User: The target is a TfoX/Sxy family protein from an unclassified Mesorhizobium.

Target sequence: MVERLRAALGQRAFTEQKMFGGTCFMLNGNMLIGTSKRGLLVRVGKAAHETAAARPHARPMEMGGRAMEGYVHVAPEGTATEADLDSWLDLALAFVETLPPKSKPAKVAKKRM

Starting minibinder: SIDLFEAVLVLADALQEMGKKEREAPLKMLKEIYKELKNEEEKKQFKSFIRKQFAGEEELLEEFEKFIQ

The two are predicted to dock like this:
Amino acid sequence: MVERLRAALGQRAFTEQKMFGGTCFMLNGNMLIGTSKRGLLVRVGKAAHETAAARPHARPMEMGGRAMEGYVHVAPEGTATEADLDSWLDLALAFVETLPPKSKPAKVAKKRM
Amino acid sequence: SIDLFEAVLVLADALQEMGKKEREAPLKMLKEIYKELKNEEEKKQFKSFIRKQFAGEEELLEEFEKFIQ
């Protein structure tokens, strides 16, 4: 999975961080997709949540019995083909690419003190 | 059952979009996850991840650092 995501992301400004046996992919410091033995955690945003969660092998991410709007868990079967993975990645990118970078841009000039 | 990996990802991301009053419950969940980590490597990974995610969120980072003392 990690290598499939690297290939699909190509030359985008992404980073990876390992934790607890999983890998978090971040785009400009924003969480994009987490991958582990359980499948993918895909950040789709609130607008796409209901439609994304209704896809085959997908379900809302739940925490403490509450659905976390904008986050969808995808079982491994839901990314069996490259087309399935690309579809999920495109959905995550469509949301995450609209977000401001988390790191402060070095190009922001100090105009006032 | 929820993966600790996925829980930390969602909590860290959601906390950055919340107001201070709404942060109490999610921060408590992060604290409970941290306290249940038995392995120093897992604690190091958790702290490294959260510090990176909360970079530029000074108040949120201060609240996190306070509870992991």
């Amino acid at each position: 999975m990690v290598e499939r995501l690297r290939a699909a992301l190509g030359q985008r400004a992404f980073t990876e961080q390992k934790m607890f046996g999983g890998t978090c992919f971040m785009l400009n410091g924003n969480m994009l997709i987490g991958t582990s033995k359980r499948g993918l955690l895909v950040r789709v945003g609130k607008a796409a949540h209901e439609t994304a969660a209704a896809r085959p092998h997908a379900r809302p991410m739940e925490m403490g019995g509450r659905a976390m709007e904008g986050y969808v868990h995808v079982a491994p079967e839901g990314t069996a083909t490259e087309a399935d993975l690309d579809s999920w990645l495109d959905l995550a990118l469509a949301f995450v690419e609209t977000l401001p970078p988390k790191s402060k841009p070095a190009k922001v000039a100090k105009k006032r003190m | 059952s929820i993966d600790l990996f996925e829980a930390v990802l969602v909590l860290a991301d959601a906390l950055q979009e919340m107001g201070k009053k709404e942060r109490e419950a999610p921060l408590k969940m992060l604290k409970e996850i941290y306290k249940e980590l038995k392995n120093e490597e897992e604690k190091k990974q958790f702290k490294s991840f959260i510090r990176k995610q909360f970079a530029g969120e000074e108040e949120l980072l201060e609240e996190f650092e306070k509870f992991i003392q």

All structures and binding outcomes here are computational estimates, and none has been measured.

Does E6M weaken the binder's interaction with the target?

Model: No, the predicted interaction tightens. In the binder's first helix, Glu6 hydrogen-bonds to the target's His73 and lies against Leu41 and Met61. Met6 gives up that bond and Met61, keeps touching Leu41 and His73, and adds Gly39 and Leu40. An uncharged, flexible chain probably suits this largely nonpolar patch better. This design becomes the parent.

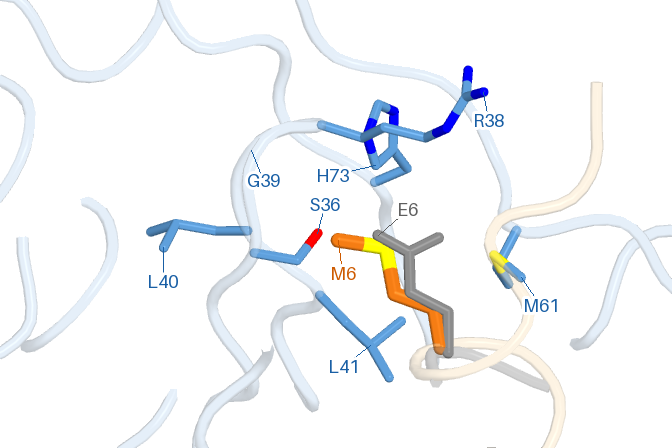
E6M near target Gly39, Leu40, Leu41 and His73, with the old side chain gray, the new one orange and target residues blue. These views use one predicted model apiece and draw its polar contacts as dashes; some don't hold up in repeat predictions, and the text doesn't count them.

User: Say we put Q45E into this parent. Gain, loss, or no real change?

Model: No real change is predicted. In the binder's third helix, Gln45 touches target Met19 and hydrogen-bonds to the backbone of Phe20. The similarly shaped glutamate does both too. The parent keeps Gln45.

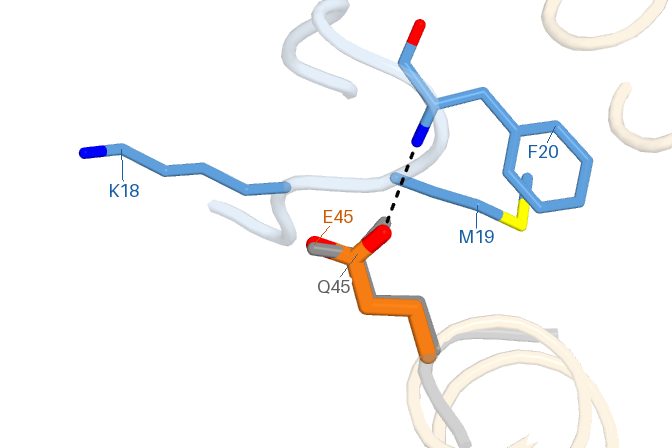
Q45E beside target Lys18, Met19 and Phe20.

User: Classify binding with Q45N as increased, decreased, or unchanged.

Model: Decreased, in the model. Asn45 loses the bond to the target's Phe20 backbone and only grazes Gln17, Lys18 and Met19. One carbon shorter than glutamine or glutamate, it probably cannot reach as they do.

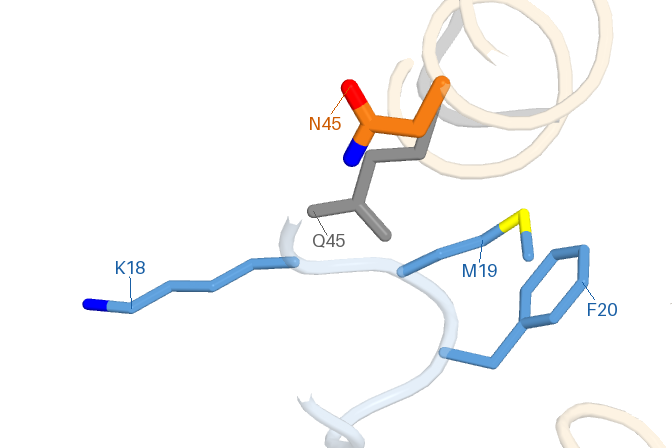
Q45N with target Lys18, Met19 and Phe20.

User: How would you rate L9F?

Model: Very harmful to predicted binding. Leu9, in the first helix, nestles against target Cys24, Met31 and Leu41. Phenylalanine trades Leu41 for Met19, and the binder's Phe49 loses its contact with Cys24. The rigid ring seems too bulky for this spot.

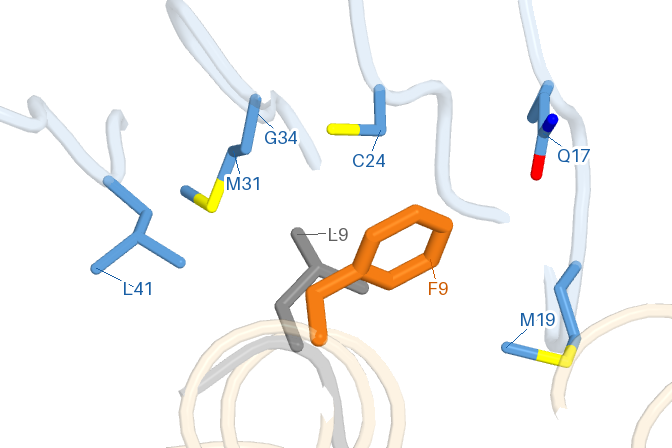
L9F among target Met19, Cys24, Met31 and Leu41.

User: How does the K52D design bind compared with the parent?

Model: It is expected to bind much as the parent does. Lysine and aspartate at this third-helix position both just brush target Gln17, which may be why reversing the charge matters so little.

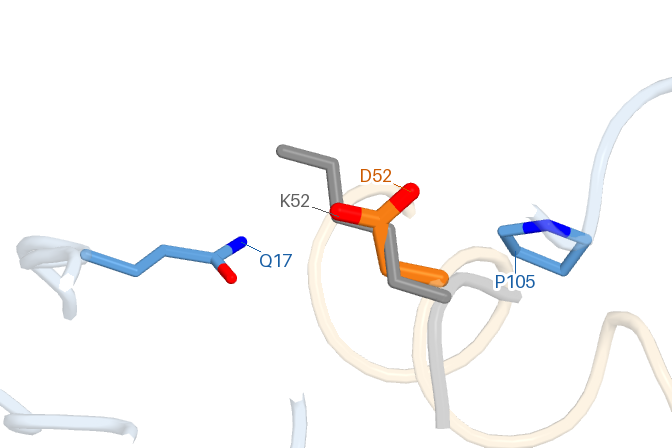
K52D near target Gln17 and Pro105.

User: Your verdict on Q16W: tighter, looser, or the same?

Model: Looser, by prediction. Gln16, in the first helix, hydrogen-bonds to target Lys102, whereas tryptophan merely leans on it. The binder's Asp13 gains a salt bridge to that lysine, but this apparently does not make up for losing a polar partner at position 16.

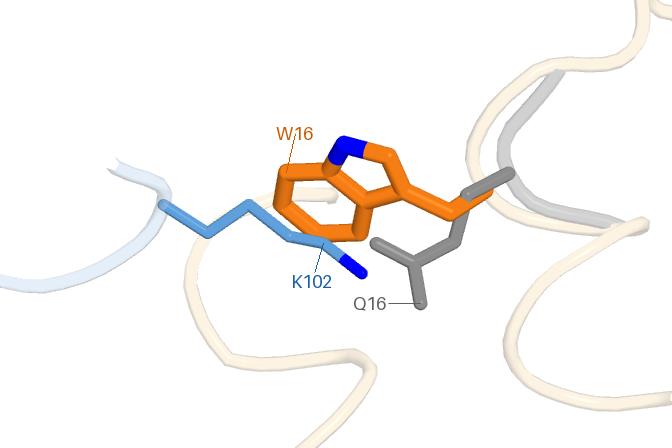
Q16W next to target Lys102.

User: Does A7G weaken the interaction?

Model: No, the modelled interaction is essentially unaffected. The methyl of Ala7, in the first helix, rests on target Met63, while glycine hardly reaches Met61 or Met63. That small contact appears dispensable. Ala7 stays.

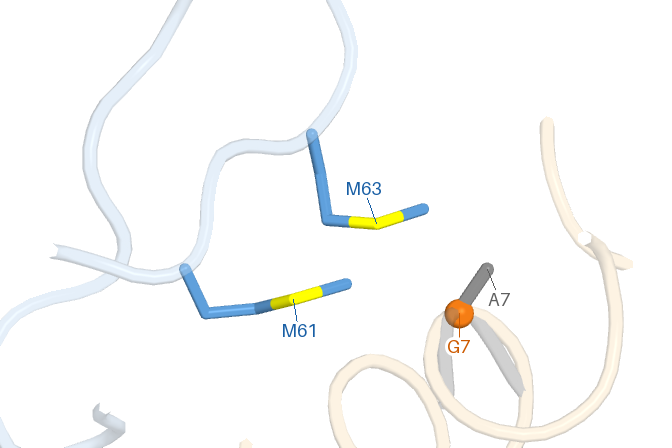
A7G beside target Met61 and Met63.

User: Suppose we introduce S48N. Gain, loss, or no real change?

Model: No real change is expected. Position 48, in the third helix, only skims target Gln17 as either serine or asparagine, so little is exchanged.

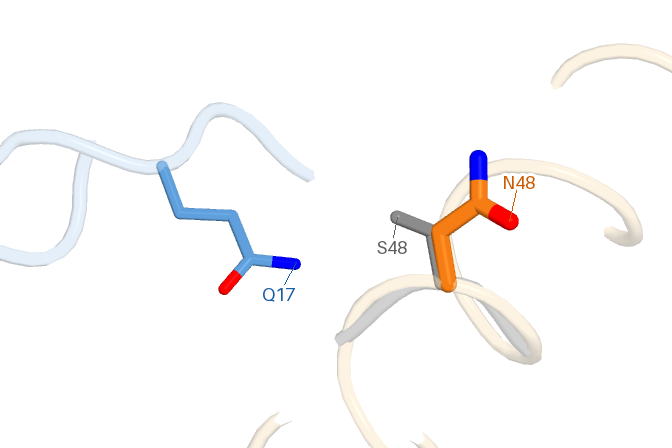
S48N near target Gln17.

User: Is binding increased, decreased, or unchanged by K52E?

Model: Unchanged, as computed. Glu52 makes a hydrogen bond to target Gln17, which Lys52 scarcely touches. A bond at the rim may be worth little because water can serve the same groups. The parent keeps Lys52.

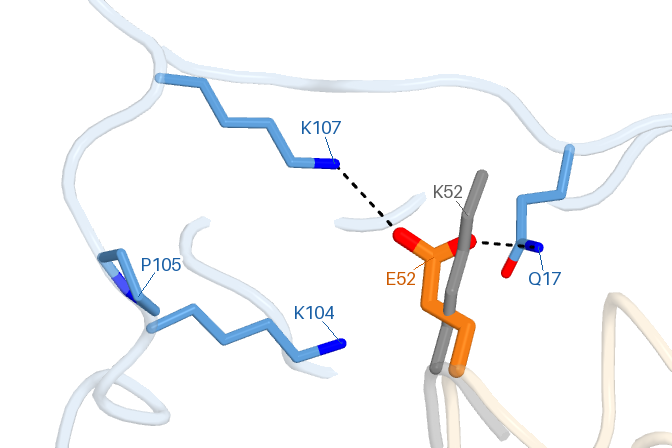
K52E with target Gln17, Lys104, Pro105 and Lys107.

User: Rate V10A as an edit.

Model: Beneficial, the predictions say. Val10, in the first helix, touches target Leu41, Met61, Met68 and Tyr71, and alanine keeps only Met68. Elsewhere, binder Met6 gains target Arg38 and binder Gln53 engages Gln17 and Met26, while binder Phe5 loses some contacts. The smaller side chain may let the binder settle differently, and alanine also favors helices more than valine does. This is the new parent.

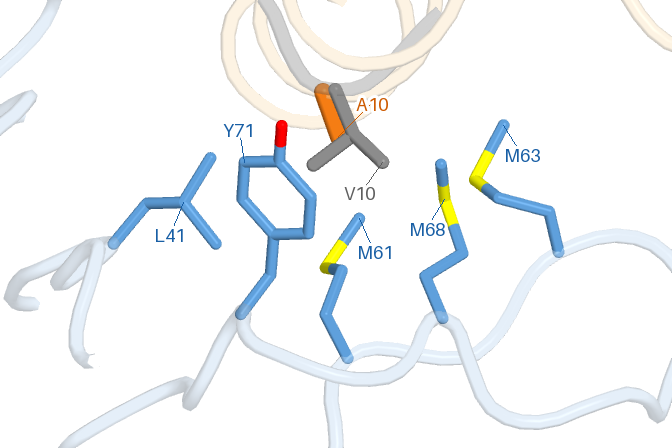
V10A among target Leu41, Met61, Met68 and Tyr71.

User: Describe how the F5L design compares with that parent.

Model: It is predicted to bind far more weakly. Phe5, in the first helix, lies across target Met19, Gly22, Thr23, Cys24 and Gly34. Leucine picks up Phe20 but loses Cys24 and Gly34. Glycines leave the target's backbone exposed, and a flat ring probably covers that surface better than a branched chain.

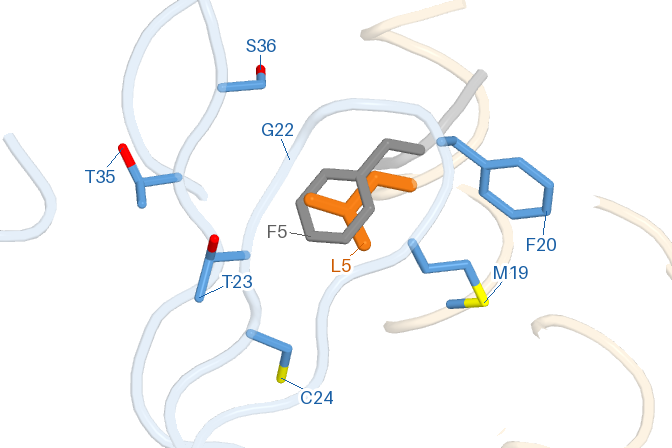
F5L against target Met19, Phe20, Gly22, Thr23 and Cys24.

User: And Q45E, now with Ala10 in place: tighter, looser, or the same?

Model: Tighter, in the model. Both Gln45 and Glu45 touch target Phe20 and bond to its backbone, so local contacts don't explain the gain. Farther off, binder Ala55 now meets Pro105 and forms a backbone hydrogen bond with Lys104. The same edit was neutral earlier, suggesting that its value depends on the surrounding design. Glu45 joins the parent.

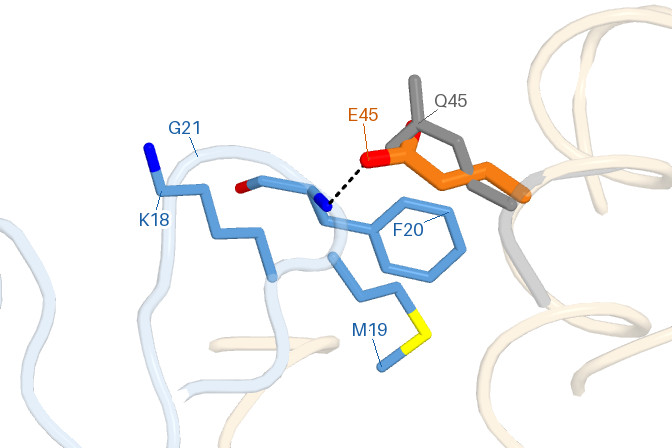
Q45E beside target Met19, Phe20 and Gly21.

User: Does F46V weaken the interaction?

Model: Yes, it is predicted to. Phe46, in the third helix, sits against target Phe20. Valine keeps that contact and adds Met19, but binder Phe49 loses Cys24, and binder Gln16 and Ala55 lose their bonds to Lys104. The larger ring may help hold the helices in position.

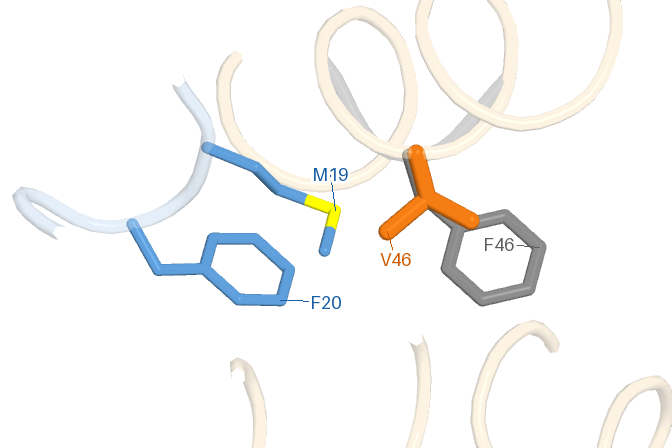
F46V with target Met19 and Phe20.

User: Say we make S1Q. Gain, loss, or no real change?

Model: No real change is computed. Ser1, at the binder's tip, bonds through its backbone to target Arg38, while Gln1 makes only glancing contact. A chain end is often mobile, so that bond likely contributes little.

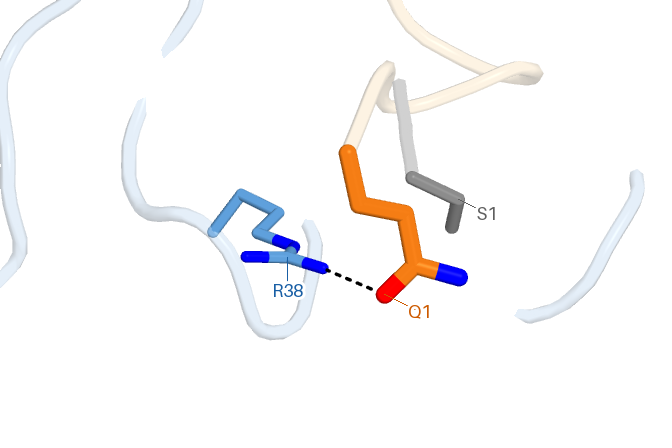
S1Q near target Arg38.

User: Classify M6E: increased, decreased, or unchanged binding?

Model: Greatly decreased, by prediction. Restoring glutamate recovers the hydrogen bond to target His73 and keeps Leu41, but gives up methionine's contacts with Arg38, Gly39 and Leu40. Binder Ala14 also parts from Tyr71. Both directions of this swap suggest that nonpolar coverage outweighs the bond.

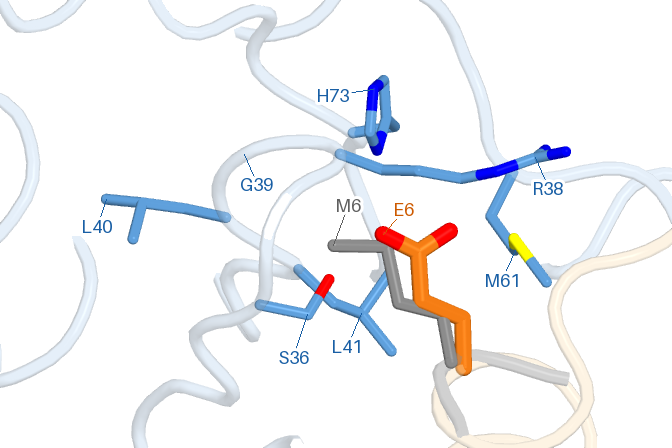
M6E among target Arg38, Gly39, Leu40, Leu41 and His73.

User: How does F5Y rate?

Model: Very harmful, according to the model. Tyr5 keeps much of phenylalanine's footprint and adds hydrogen bonds to the backbone of target Thr23 and Cys24, but binder Gln16 and Ala55 lose their bonds to Lys104. Accommodating the hydroxyl may shift the binder and cost more than it returns. With leucine also faring poorly, the site seems to need phenylalanine's particular shape.

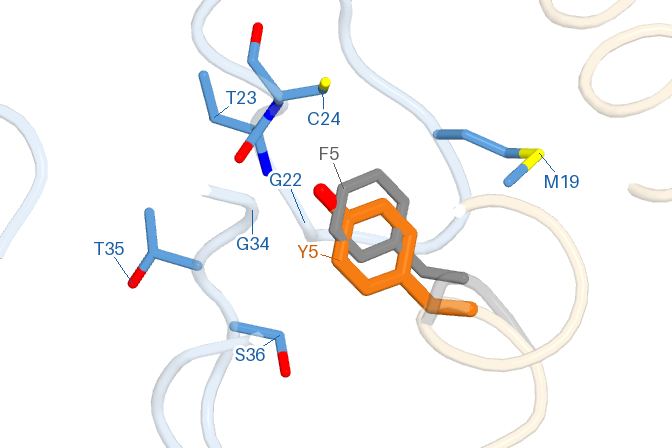
F5Y against target Met19, Gly22, Thr23, Cys24 and Gly34.

User: How does the S1K design compare with the parent?

Model: Its predicted binding is about the same. Like glutamine, lysine loses Ser1's backbone bond and stays at the fringe of target Arg38, again suggesting a tolerant position. Ser1 stays.

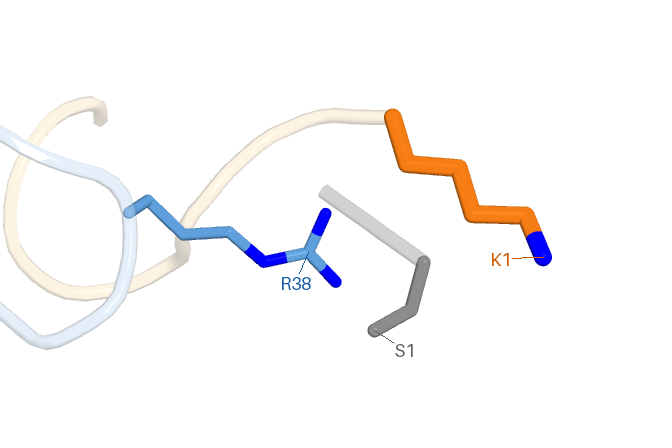
S1K near target Arg38, with the old binder laid onto the new pose.

User: Which design is best overall, and what does this target want from a binder?

Model: The best carries E6M, V10A and Q45E. It is predicted to bind far better than the start, with a confidently modelled interface.

Final sequence: SIDLFMAVLALADALQEMGKKEREAPLKMLKEIYKELKNEEEKKEFKSFIRKQFAGEEELLEEFEKFIQ

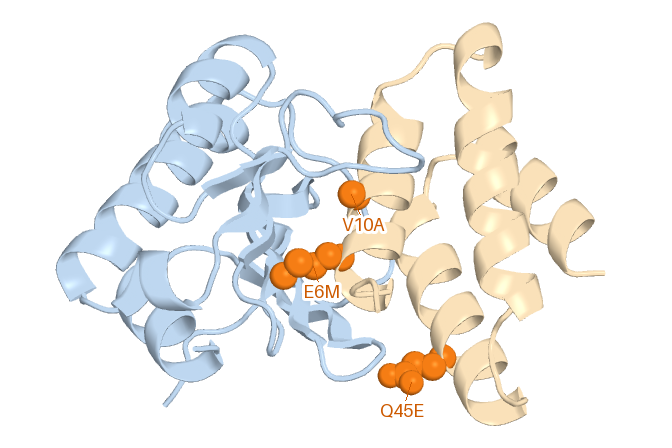
The final complex, with the target pale blue, the binder pale orange and side chains that differ from the start as orange spheres.

The predictions favor a closely fitted nonpolar face on the binder's first helix: phenylalanine at 5 over the target's Gly22 to Cys24 strand, methionine at 6 by Leu40 and Leu41, leucine at 9 against Cys24 and Met31, and a small alanine at 10 by Met68.

In the third helix, they favor phenylalanine at 46 against target Phe20, and a side chain at 45 long enough to bond to that residue's backbone, with glutamate preferred once Ala10 is present. Polar Gln16 suits the target's Lys102 and Lys104. Binder Asp13 and Glu17 form salt bridges with Arg43, though no edit tests them.

Binder positions 1, 7, 48 and 52 tolerate the edits tried, without gain. The predictions argue against leucine or tyrosine at 5, glutamate at 6, phenylalanine at 9, tryptophan at 16, asparagine at 45 and valine at 46, and they favor a good fit over simply adding hydrogen bonds.